Sequence changes in a nanobody against a LexA-type DNA-binding domain

Target, the LexA repressor DNA-binding domain-containing protein from Phyllobacterium: MFENDEIEERAKRLIAASPALAREIVRQYDPKPKRLTERQQQALDLLKAYQDEQNGDPLTYKEAAEALGCSSTAAFYMLHRLQARGHVEIEPHQRRSIILKAA

Starting design, a nanobody of 124 residues: QVQLQESGGGLVQAGGSLRLSCTVSGRISRFSTMGWFRQAAGKGREFVAAMESFFGRTYHTDSVKGRFTISKDSAKNTMYLQMNSLKPEDTAVYYCAHRNGAFDPDPPELYKNWGQGTQVTVSS

A model of the two together, with the target as the first chain:
């Protein structure tokens, strides 16, 4: 089990316990996707093209790593960066957890 | 299944040229990378050059830049390595290899399919 699961669960509890905290979190994060580096944009473009060829379903981590052509660890960090910038949503506890957001 | 076969190796004098061929059987995905590696006696496999399909990028290790050129002929389903200004240090068995993905072309452990290799010997 990854430490990210524990952090995510703590965040969910905090948000559920406080609507004011939930509103503040939304206010702090720009709802528009943030700019990506050239490498991050290339990764996103590749993942979107790969997903389209795979019938459009959300990707697994393994599929994302294969499409990118990197280690599972490198794929995890790239996906996390894309999520932090608003281009990817990672659903906890789902096998097909990688959701690529529309621009 | 992707199967690979190298050809074009041989003995050449320093300063000379060779063109290696890698004939591919099977379908190469547009999300894949083809690479050339080499292995000198007593050493591990060393990255030489790669061609990835999605962005159309090519890569060359520093020691071969300007001397080696990777290319392909899609009609013949063949990848090439044009090797010019050869040095004795280029002596090795050369392998072509195939993998999924577009990033990190260097690590040999990411390549799933390998050819048998072709010997290149550069005499002084």
């Amino acid at each position: 089990m990854f430490e990210n699961d524990e952090i995510e669960e703590r965040a969910k509890r905090l948000i559920a316990a406080s609507p004011a905290l939930a509103r503040e979190i939304v206010r702090q994060y720009d709802p528009k996707p943030k700019r990506l580096t050239e490498r991050q944009q290339q990764a996103l473009d590749l993942l979107k093209a790969y997903q389209d060829e795979q019938n459009g379903d959300p990707l697994t981590y393994k599929e994302a790593a294969e499409a990118l052509g990197c280690s599972s660890t490198a794929a995890f960090y790239m996906l996390h960066r894309l999520q932090a910038r608003g281009h990817v949503e990672i659903e906890p506890h789902q096998r097909r957890s990688i959701i690529l957001k529309a621009a | 299944q992707v199967q690979l076969q190298e050809s074009g190796g041989g003995l050449v004098q320093a300063g000379g040229s060779l063109r290696l061929s890698c004939t591919v059987s099977g379908r190469i995905s547009r999300f894949s990378t083809m690479g050339w590696f080499r292995q000198a006696a007593g050493k591990g496999r060393e990255f030489v050059a790669a061609m990835e399909s999605f962005f159309g990028r090519t890569y060359h290790t520093d020691s071969v830049k300007g001397r080696f050129t990777i290319s392909k002929d899609s009609a013949k389903n063949t990848m090439y390595l044009q090797m010019n200004s050869l040095k004795p240090e280029d002596t090795a068995v050369y392998y072509c290899a195939h993998r999924n993905g577009a990033f990190d072309p260097d690590p040999p452990e990411l390549y799933k399919n390998w050819g048998q290799g072709t010997q290149v010997t550069v005499s002084s």

LexA proteins are bacterial repressors that bind DNA and control the response to DNA damage. The nanobody's site on this one was formed by helical residues, among them Arg39, Gln42, Ala43, Asp45, Leu46, Ala49, Tyr50, Glu53, Glu66, Ala67 and Leu68, and by a loop holding Gly69, Cys70 and Ser71. It combined a nonpolar strip around Leu46 and Ala49 with several acidic residues and one basic one, Arg39. Both the structures and the verdicts given here were computed; no binding was measured. Residues are numbered sequentially along each chain, not by an antibody scheme.

In the starting design, CDR1 placed Phe31 against Leu46, Ala49, Tyr50 and Glu53 of the target, while Arg30 formed a salt bridge with Glu53. From CDR2, Phe54 lay against Asp45, Leu46 and Ala49, Phe55 met Gln42, and Arg57 hydrogen-bonded to Gln42. In CDR3, Arg99 reached the backbone of Gly69, Gly101 and Ala102 paired backbone to backbone with Glu66 and Leu68, Phe103 covered Arg39, Gln42, Ala43 and Leu68, and Asp104 formed a salt bridge with Arg39. Each trial below was compared with the best design found up to that point, called the working design.

Trial 1 made the substitution N100T in CDR3. The variant was a better predicted binder and became the working design. Asn100 had made only marginal contact with the target's Glu66 and Gly69, whereas Thr100 settled against Glu66. The backbone hydrogen bond between Gly101 and Glu66 was lost, so the gain was not free. Threonine's methyl group may have made it the better packing partner.

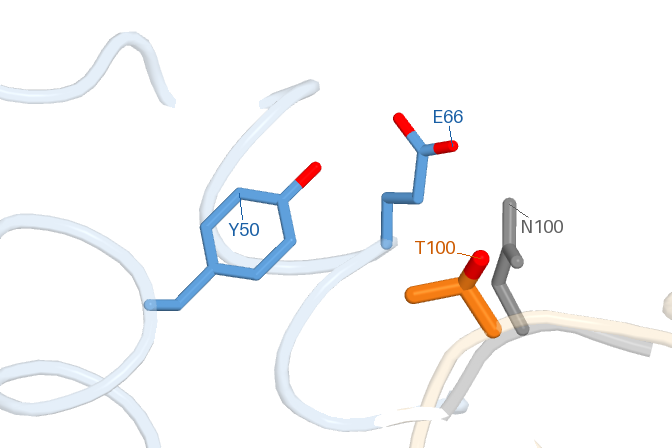
Close-up of N100T with target residues Tyr50 and Glu66 (old side chain gray, new one orange, target residues blue). Here and below, any dashes link polar atoms that lie close in one sampled model; the text goes by what most predictions agree on, which may be fewer bonds.

Trial 2 made the substitution F31L in CDR1. Predicted binding was stronger, and Leu31 was carried forward. It touched the same four target residues as Phe31 had: Leu46, Ala49, Tyr50 and Glu53. The differences lay nearby, where Thr100 now met Tyr50, and both Ala102 and Phe103 reached Leu46. A plausible reading is that the smaller nonpolar side chain kept the contact and let its neighbors sit closer.

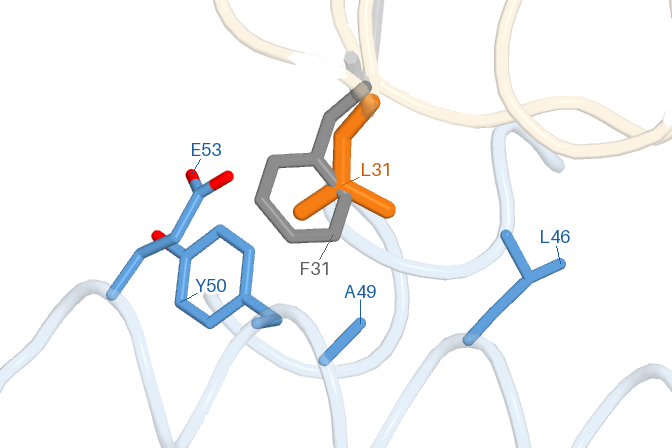
Close-up of F31L with target residues Leu46, Ala49, Tyr50 and Glu53.

Trial 3 made the substitution R99N in CDR3. It is expected to reduce affinity greatly, and the working design was kept. Arg99 had by now only a slight contact with Gly69 of the target, and Asn99 could not be placed reliably, so the contacts do not account for so large a drop. Asparagine is shorter than arginine and uncharged, which may matter beside a target surface rich in acidic residues.

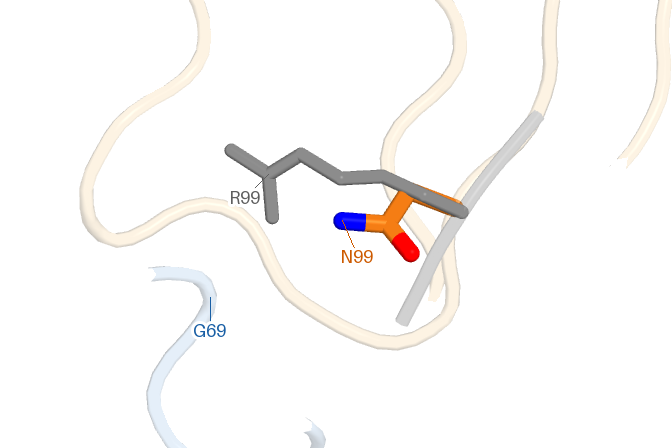
Close-up of R99N, laid onto the earlier design's pose, with target residue Gly69.

Trial 4 combined S29Q in CDR1 with F103I in CDR3. The pair was a far poorer predicted binder and was not kept. Ser29 had merely grazed Glu53, while Phe103 had covered Arg39, Gln42, Ala43, Leu46 and Leu68 and paired with Leu68 through its backbone. Neither new side chain was placed with any certainty. Isoleucine's smaller, non-aromatic side chain may have covered too little, but this trial could not separate the two substitutions.

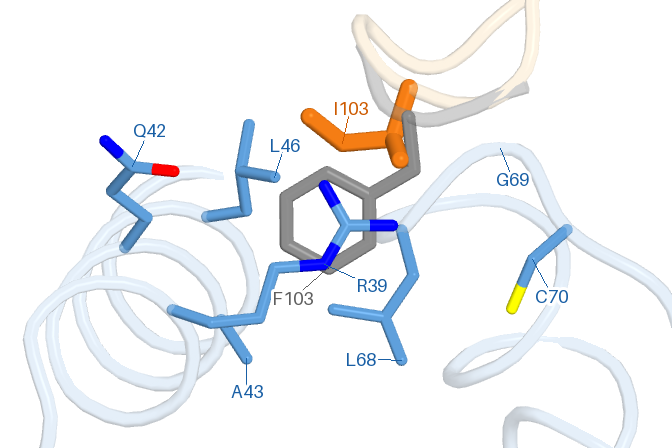
Close-up of F103I, laid onto the earlier design's pose, with target residues Arg39, Gln42, Ala43, Leu46, Leu68, Gly69 and Cys70.

Trial 5 made the substitution F54L in CDR2. The variant is predicted to bind much more weakly, so Phe54 stayed. Phenylalanine had rested on Asp45, Leu46 and Ala49; leucine held only Leu46. Two contacts appeared elsewhere, a salt bridge from Arg30 to Asp52 and packing of Phe55 against Asp45, but they evidently did not compensate. The smaller side chain probably left part of this nonpolar surface uncovered.

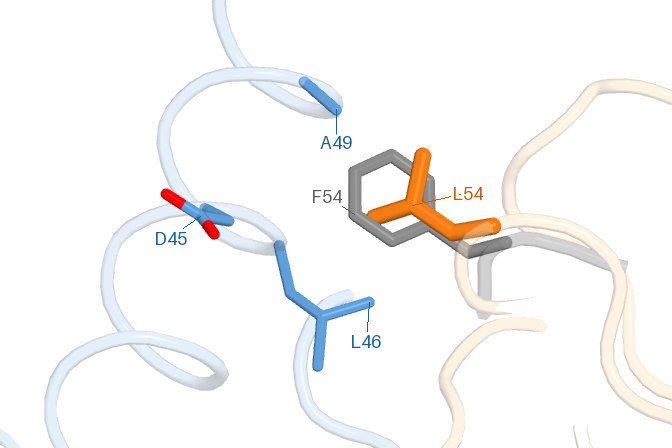
Close-up of F54L with target residues Asp45, Leu46 and Ala49.

Trial 6 made the substitution L31Q in CDR1. It is expected to hurt severely, and the working design did not change. On paper Gln31 looked well connected: its side chain hydrogen-bonded to the backbone of Leu46, Tyr50 and Ala67 and still lay against Leu46, Ala49 and Tyr50. Thr100 gained a hydrogen bond to the backbone of Glu66 but lost its contact with Tyr50. The likely cost was that of burying a polar side chain where a nonpolar one had been, which new hydrogen bonds need not repay.

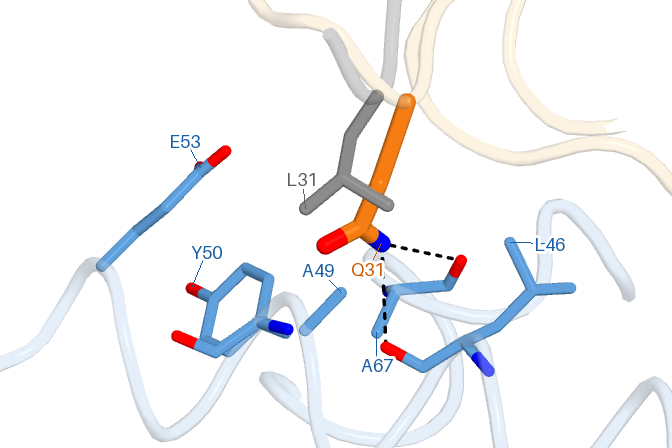
Close-up of L31Q with target residues Leu46, Ala49, Tyr50, Glu53 and Ala67.

Trial 7 made the substitution R99P in CDR3. Predicted binding was far weaker, and Arg99 was retained. As in trial 3, the arginine's contact with Gly69 had been slight, and the replacement had no trustworthy position, so the structure offers little explanation. Proline removes the positive charge and also stiffens the backbone, and either could have disturbed the loop.

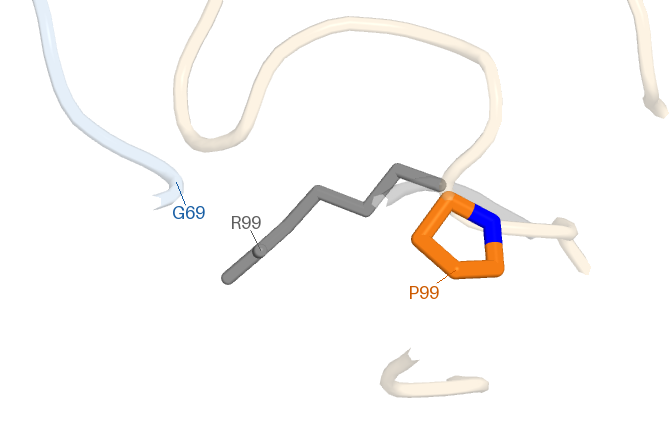
Close-up of R99P, laid onto the earlier design's pose, with target residue Gly69.

Trial 8 made the substitution F103I alone. By itself it is predicted to bind much more weakly, and Phe103 remained. Ile103 kept its backbone pairing with Leu68 and touched Leu46, Leu68 and Cys70, but it gave up Arg39, Gln42 and Ala43. The salt bridge between the binder's Asp104 and the target's Arg39 also disappeared. Isoleucine is nonpolar too, so the loss seems to reflect the size or aromatic character of phenylalanine. The trial also showed that F103I was enough to explain a large drop in trial 4, leaving the effect of S29Q unknown.

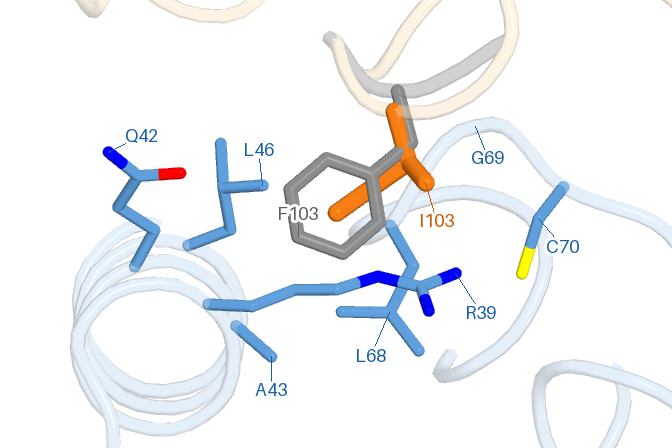
Close-up of F103I with target residues Arg39, Gln42, Ala43, Leu46, Leu68, Gly69 and Cys70.

Trial 9 made the substitution L31N in CDR1. This was a far poorer predicted binder, and Leu31 stayed in place. Leu31 had lain against Leu46, Ala49, Tyr50 and Glu53; the position of Asn31 was too uncertain to read contacts from. The result agrees with that of glutamine in trial 6: a polar amide appears ill-suited to this largely nonpolar spot.

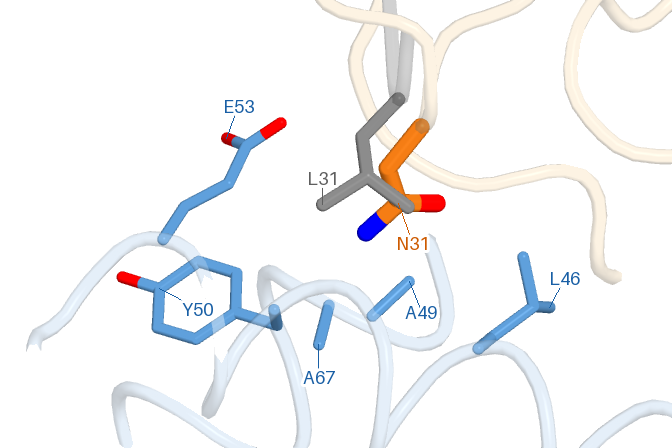
Close-up of L31N with target residues Leu46, Ala49, Tyr50, Glu53 and Ala67.

Trial 10 combined L31F, which restored the original CDR1 residue, with F103I. The pair is expected to reduce affinity sharply and was set aside. Neither side chain was modelled dependably, so no new contacts can be described. F103I had already done great harm alone, and the return of phenylalanine at position 31 did not rescue it.

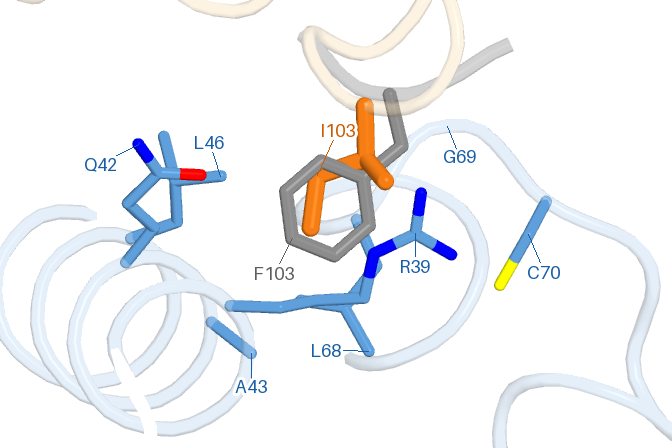
Close-up of F103I with target residues Arg39, Gln42, Ala43, Leu46, Leu68, Gly69 and Cys70.

Trial 11 made the substitution F55Y in CDR2. The variant was a poorer predicted binder, though not drastically so, and the working design stood. Phe55 had touched Gln42 and Leu46. Tyr55 kept Gln42 and gained a hydrogen bond to Asp45, but lost Leu46, and Asp104 no longer formed its salt bridge with Arg39. The added polar group may have suited the contact with Leu46 less well than a plain aromatic ring.

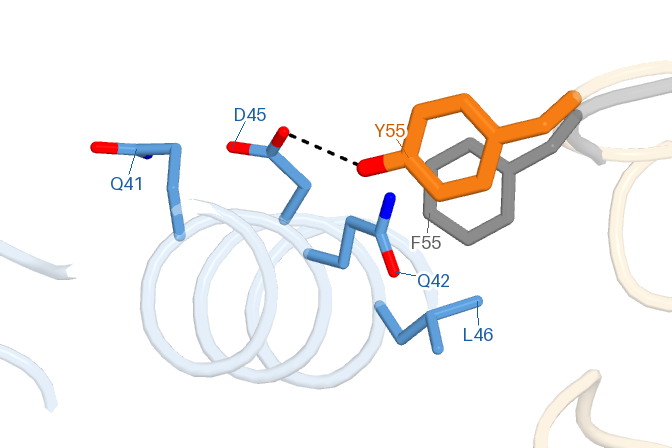
Close-up of F55Y with target residues Gln41, Gln42, Asp45 and Leu46.

Trial 12 combined L31N with L110F, the latter near the end of CDR3. Predicted binding was much weaker, and neither change was adopted. Asn31 only skimmed Leu46, Tyr50 and Glu53, while Phe110 rested on Cys70 just as Leu110 had. Since L31N had been similarly damaging alone, it offers a sufficient explanation, again probably through polarity; what L110F contributed cannot be told.

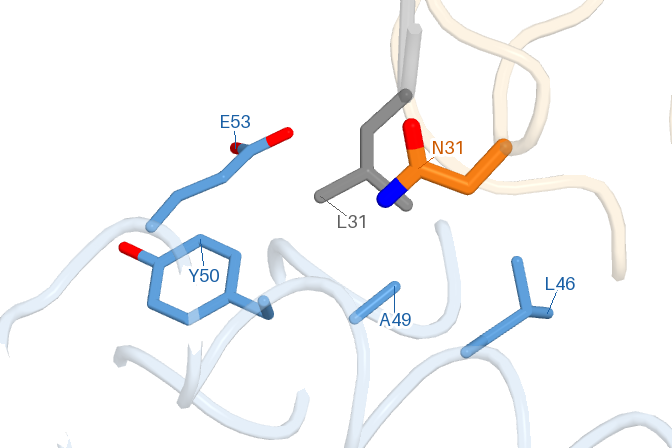
Close-up of L31N with target residues Leu46, Ala49, Tyr50 and Glu53.

Trial 13 combined F54Q in CDR2 with R99K in CDR3. Together they are predicted to bind more weakly, and the working design was unchanged. Gln54 hydrogen-bonded to Gln42 and touched Leu46 but gave up Asp45 and Ala49. Lys99 gained a hydrogen bond to the backbone of Gly69, and Ser29 and the backbone of Arg30 each gained one to Glu53. Against this, Leu31 lost Tyr50, Phe55 lost Leu46, and Asp104 lost its salt bridge with Arg39. Replacing an aromatic side chain with a polar one at position 54 may have loosened the nonpolar contact, but the two effects were not separated.

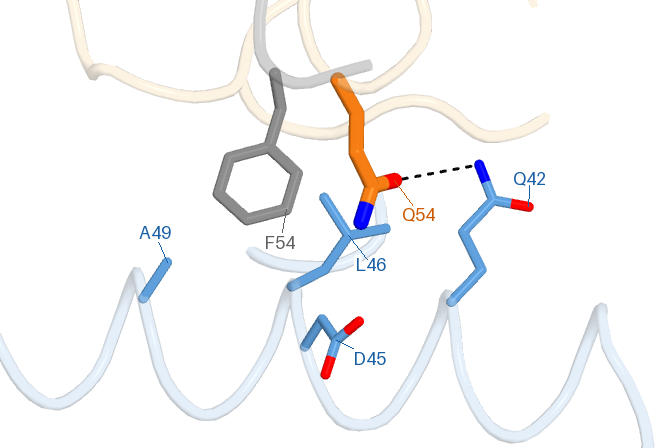
Close-up of F54Q with target residues Gln42, Asp45, Leu46 and Ala49.

Trial 14 made the substitution F103G in CDR3. It is expected to hurt greatly, and Phe103 was kept. No reliable arrangement of Gly103 emerged. Glycine has no side chain with which to replace phenylalanine's broad cover over Arg39, Gln42, Ala43, Leu46 and Leu68, which is probably reason enough.

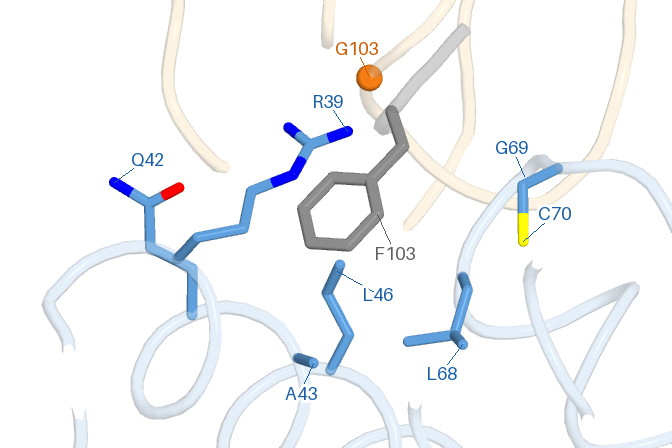
Close-up of F103G, laid onto the earlier design's pose, with target residues Arg39, Gln42, Ala43, Leu46, Leu68, Gly69 and Cys70.

Trial 15 combined R30Y in CDR1 with A102R in CDR3. The double variant was a far poorer predicted binder and was dropped. Arg30 had touched Ala49 and formed a salt bridge with Glu53; Ala102 had met Leu46 and paired with Leu68 through its backbone. Neither replacement had a believable position. The first removed a positive charge facing an acid, and the second put a large charged side chain where a very small one had been. Either might be to blame.

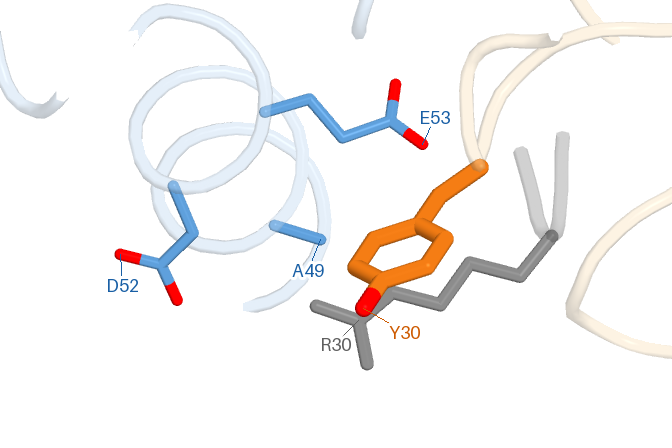
Close-up of R30Y with target residues Ala49, Asp52 and Glu53.

Trial 16 combined R99K and T100R, neighbors in CDR3. The pair is predicted to bind more tightly and became the working design. The side chain of Lys99 hydrogen-bonded to the backbone of Gly69, where Arg99 had made only slight contact. Arg100 kept threonine's contacts with Tyr50 and Glu66 and added a salt bridge to Glu53. Leu31 exchanged Ala49 for Ala67, and a backbone hydrogen bond between Asp104 and Gly69 was lost. Placing a positive charge among acidic target residues plausibly helped, although the shares of the two substitutions remain unknown.

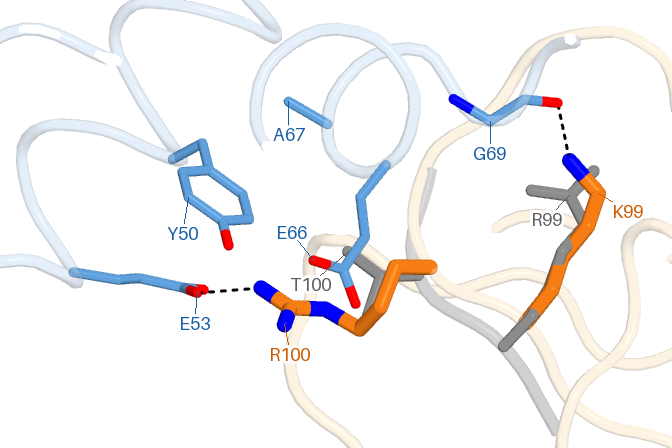
Close-up of T100R and R99K with target residues Tyr50, Glu53, Glu66, Ala67 and Gly69.

Trial 17 combined K99Q with F103H, both in CDR3. Predicted binding was much weaker, and the working design was retained. Lys99 had held the backbone of Gly69, and Phe103 its usual wide patch; neither new side chain could be located with confidence. Glutamine lacks lysine's charge, and histidine is smaller and more polar than phenylalanine. Both may have contributed.

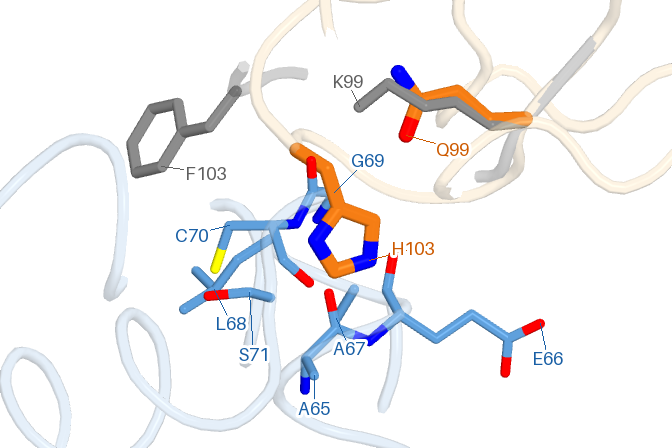
Close-up of F103H and K99Q, laid onto the earlier design's pose, with target residues Ala65, Glu66, Ala67, Leu68, Gly69, Cys70 and Ser71.

Trial 18 combined A102P with D104N, again in CDR3. The pair is expected to reduce affinity, and it was not carried forward. Pro102 still touched Leu46 but lost the backbone pairing with Leu68. Asn104 still touched Cys70 but lost the salt bridge with Arg39, and the binder's Arg57 now sat close to that same arginine, like charge near like. Leu31 also shifted, trading Leu46 and Ala67 for Ala49. Loss of the negative charge at position 104 is one likely cause, but the trial did not isolate it.

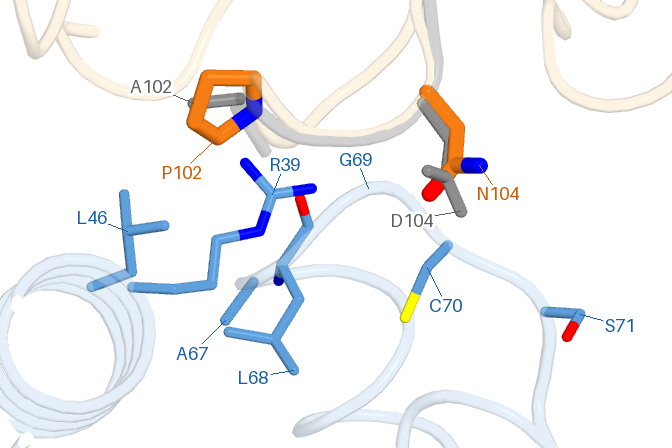
Close-up of A102P and D104N with target residues Arg39, Leu46, Ala67, Leu68, Gly69, Cys70 and Ser71.

Trial 19 made the substitution G56E in CDR2. Predicted affinity was essentially unchanged, and Gly56 was kept. Neither glycine nor glutamate made a lasting contact with the target, so a neutral result is what one would expect.

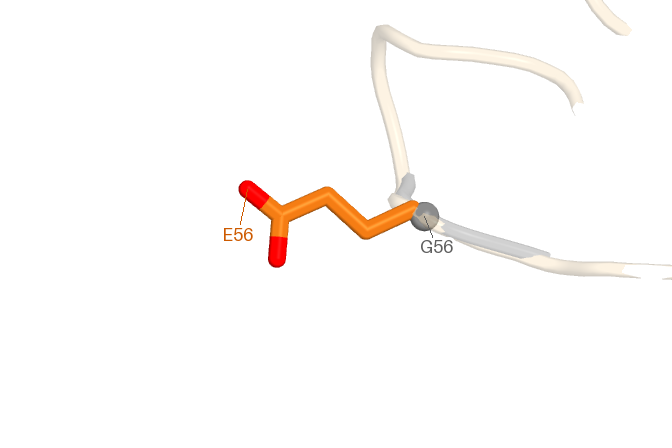
Close-up of G56E, with no target residue close enough to be drawn.

The best design overall was therefore the one from trial 16, which differed from the start by F31L, R99K and N100R, the last reached by way of threonine. It was a far better predicted binder than the starting design, and its interface was modelled with confidence.

Best design: QVQLQESGGGLVQAGGSLRLSCTVSGRISRLSTMGWFRQAAGKGREFVAAMESFFGRTYHTDSVKGRFTISKDSAKNTMYLQMNSLKPEDTAVYYCAHKRGAFDPDPPELYKNWGQGTQVTVSS

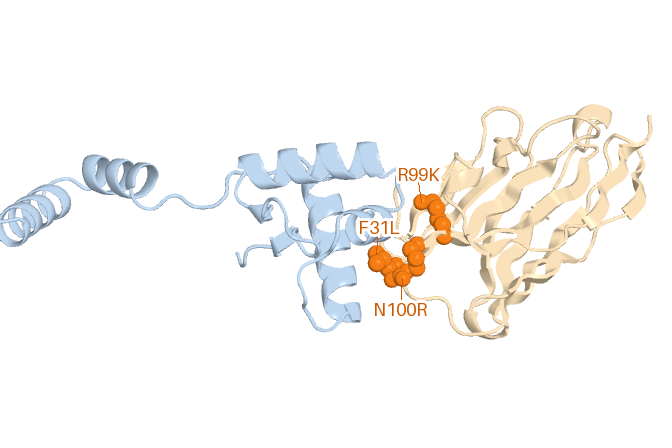
The whole final complex, with the target pale blue, the binder pale orange, and the side chains that differ from the start shown as orange spheres.

Taken together, the predictions favor a binder that covers the nonpolar strip around Leu46 with nonpolar side chains and meets the surrounding charges with opposite ones. Position 103 is the clearest case. It calls for phenylalanine: isoleucine and glycine each failed badly alone, and histidine failed in company. Position 31 favors a nonpolar side chain, with leucine ahead of phenylalanine, and both asparagine and glutamine should be avoided. Position 54 favors phenylalanine over leucine, and glutamine also did poorly there, though alongside another change. At position 55, phenylalanine is preferred to tyrosine.

At position 99 the predictions favor a long, positively charged side chain near Gly69. Asparagine and proline were both strongly unfavorable; lysine appeared in the best design, but whether it improves on arginine was never tested alone. Position 100 improved from asparagine to threonine, and then with arginine, which can pair with Glu53, though that step came together with R99K. Asp104, facing Arg39, and a small residue at position 102 with its backbone free to pair with Leu68 both look worth keeping, but the evidence comes only from combined substitutions. The same doubt applies to Arg30. Position 56 lies outside the contact area and seems to offer little either way. The broader caution is that new hydrogen bonds did not make up for lost nonpolar cover at positions 31 and 55, so a polar side chain should not be preferred there merely because it finds a partner.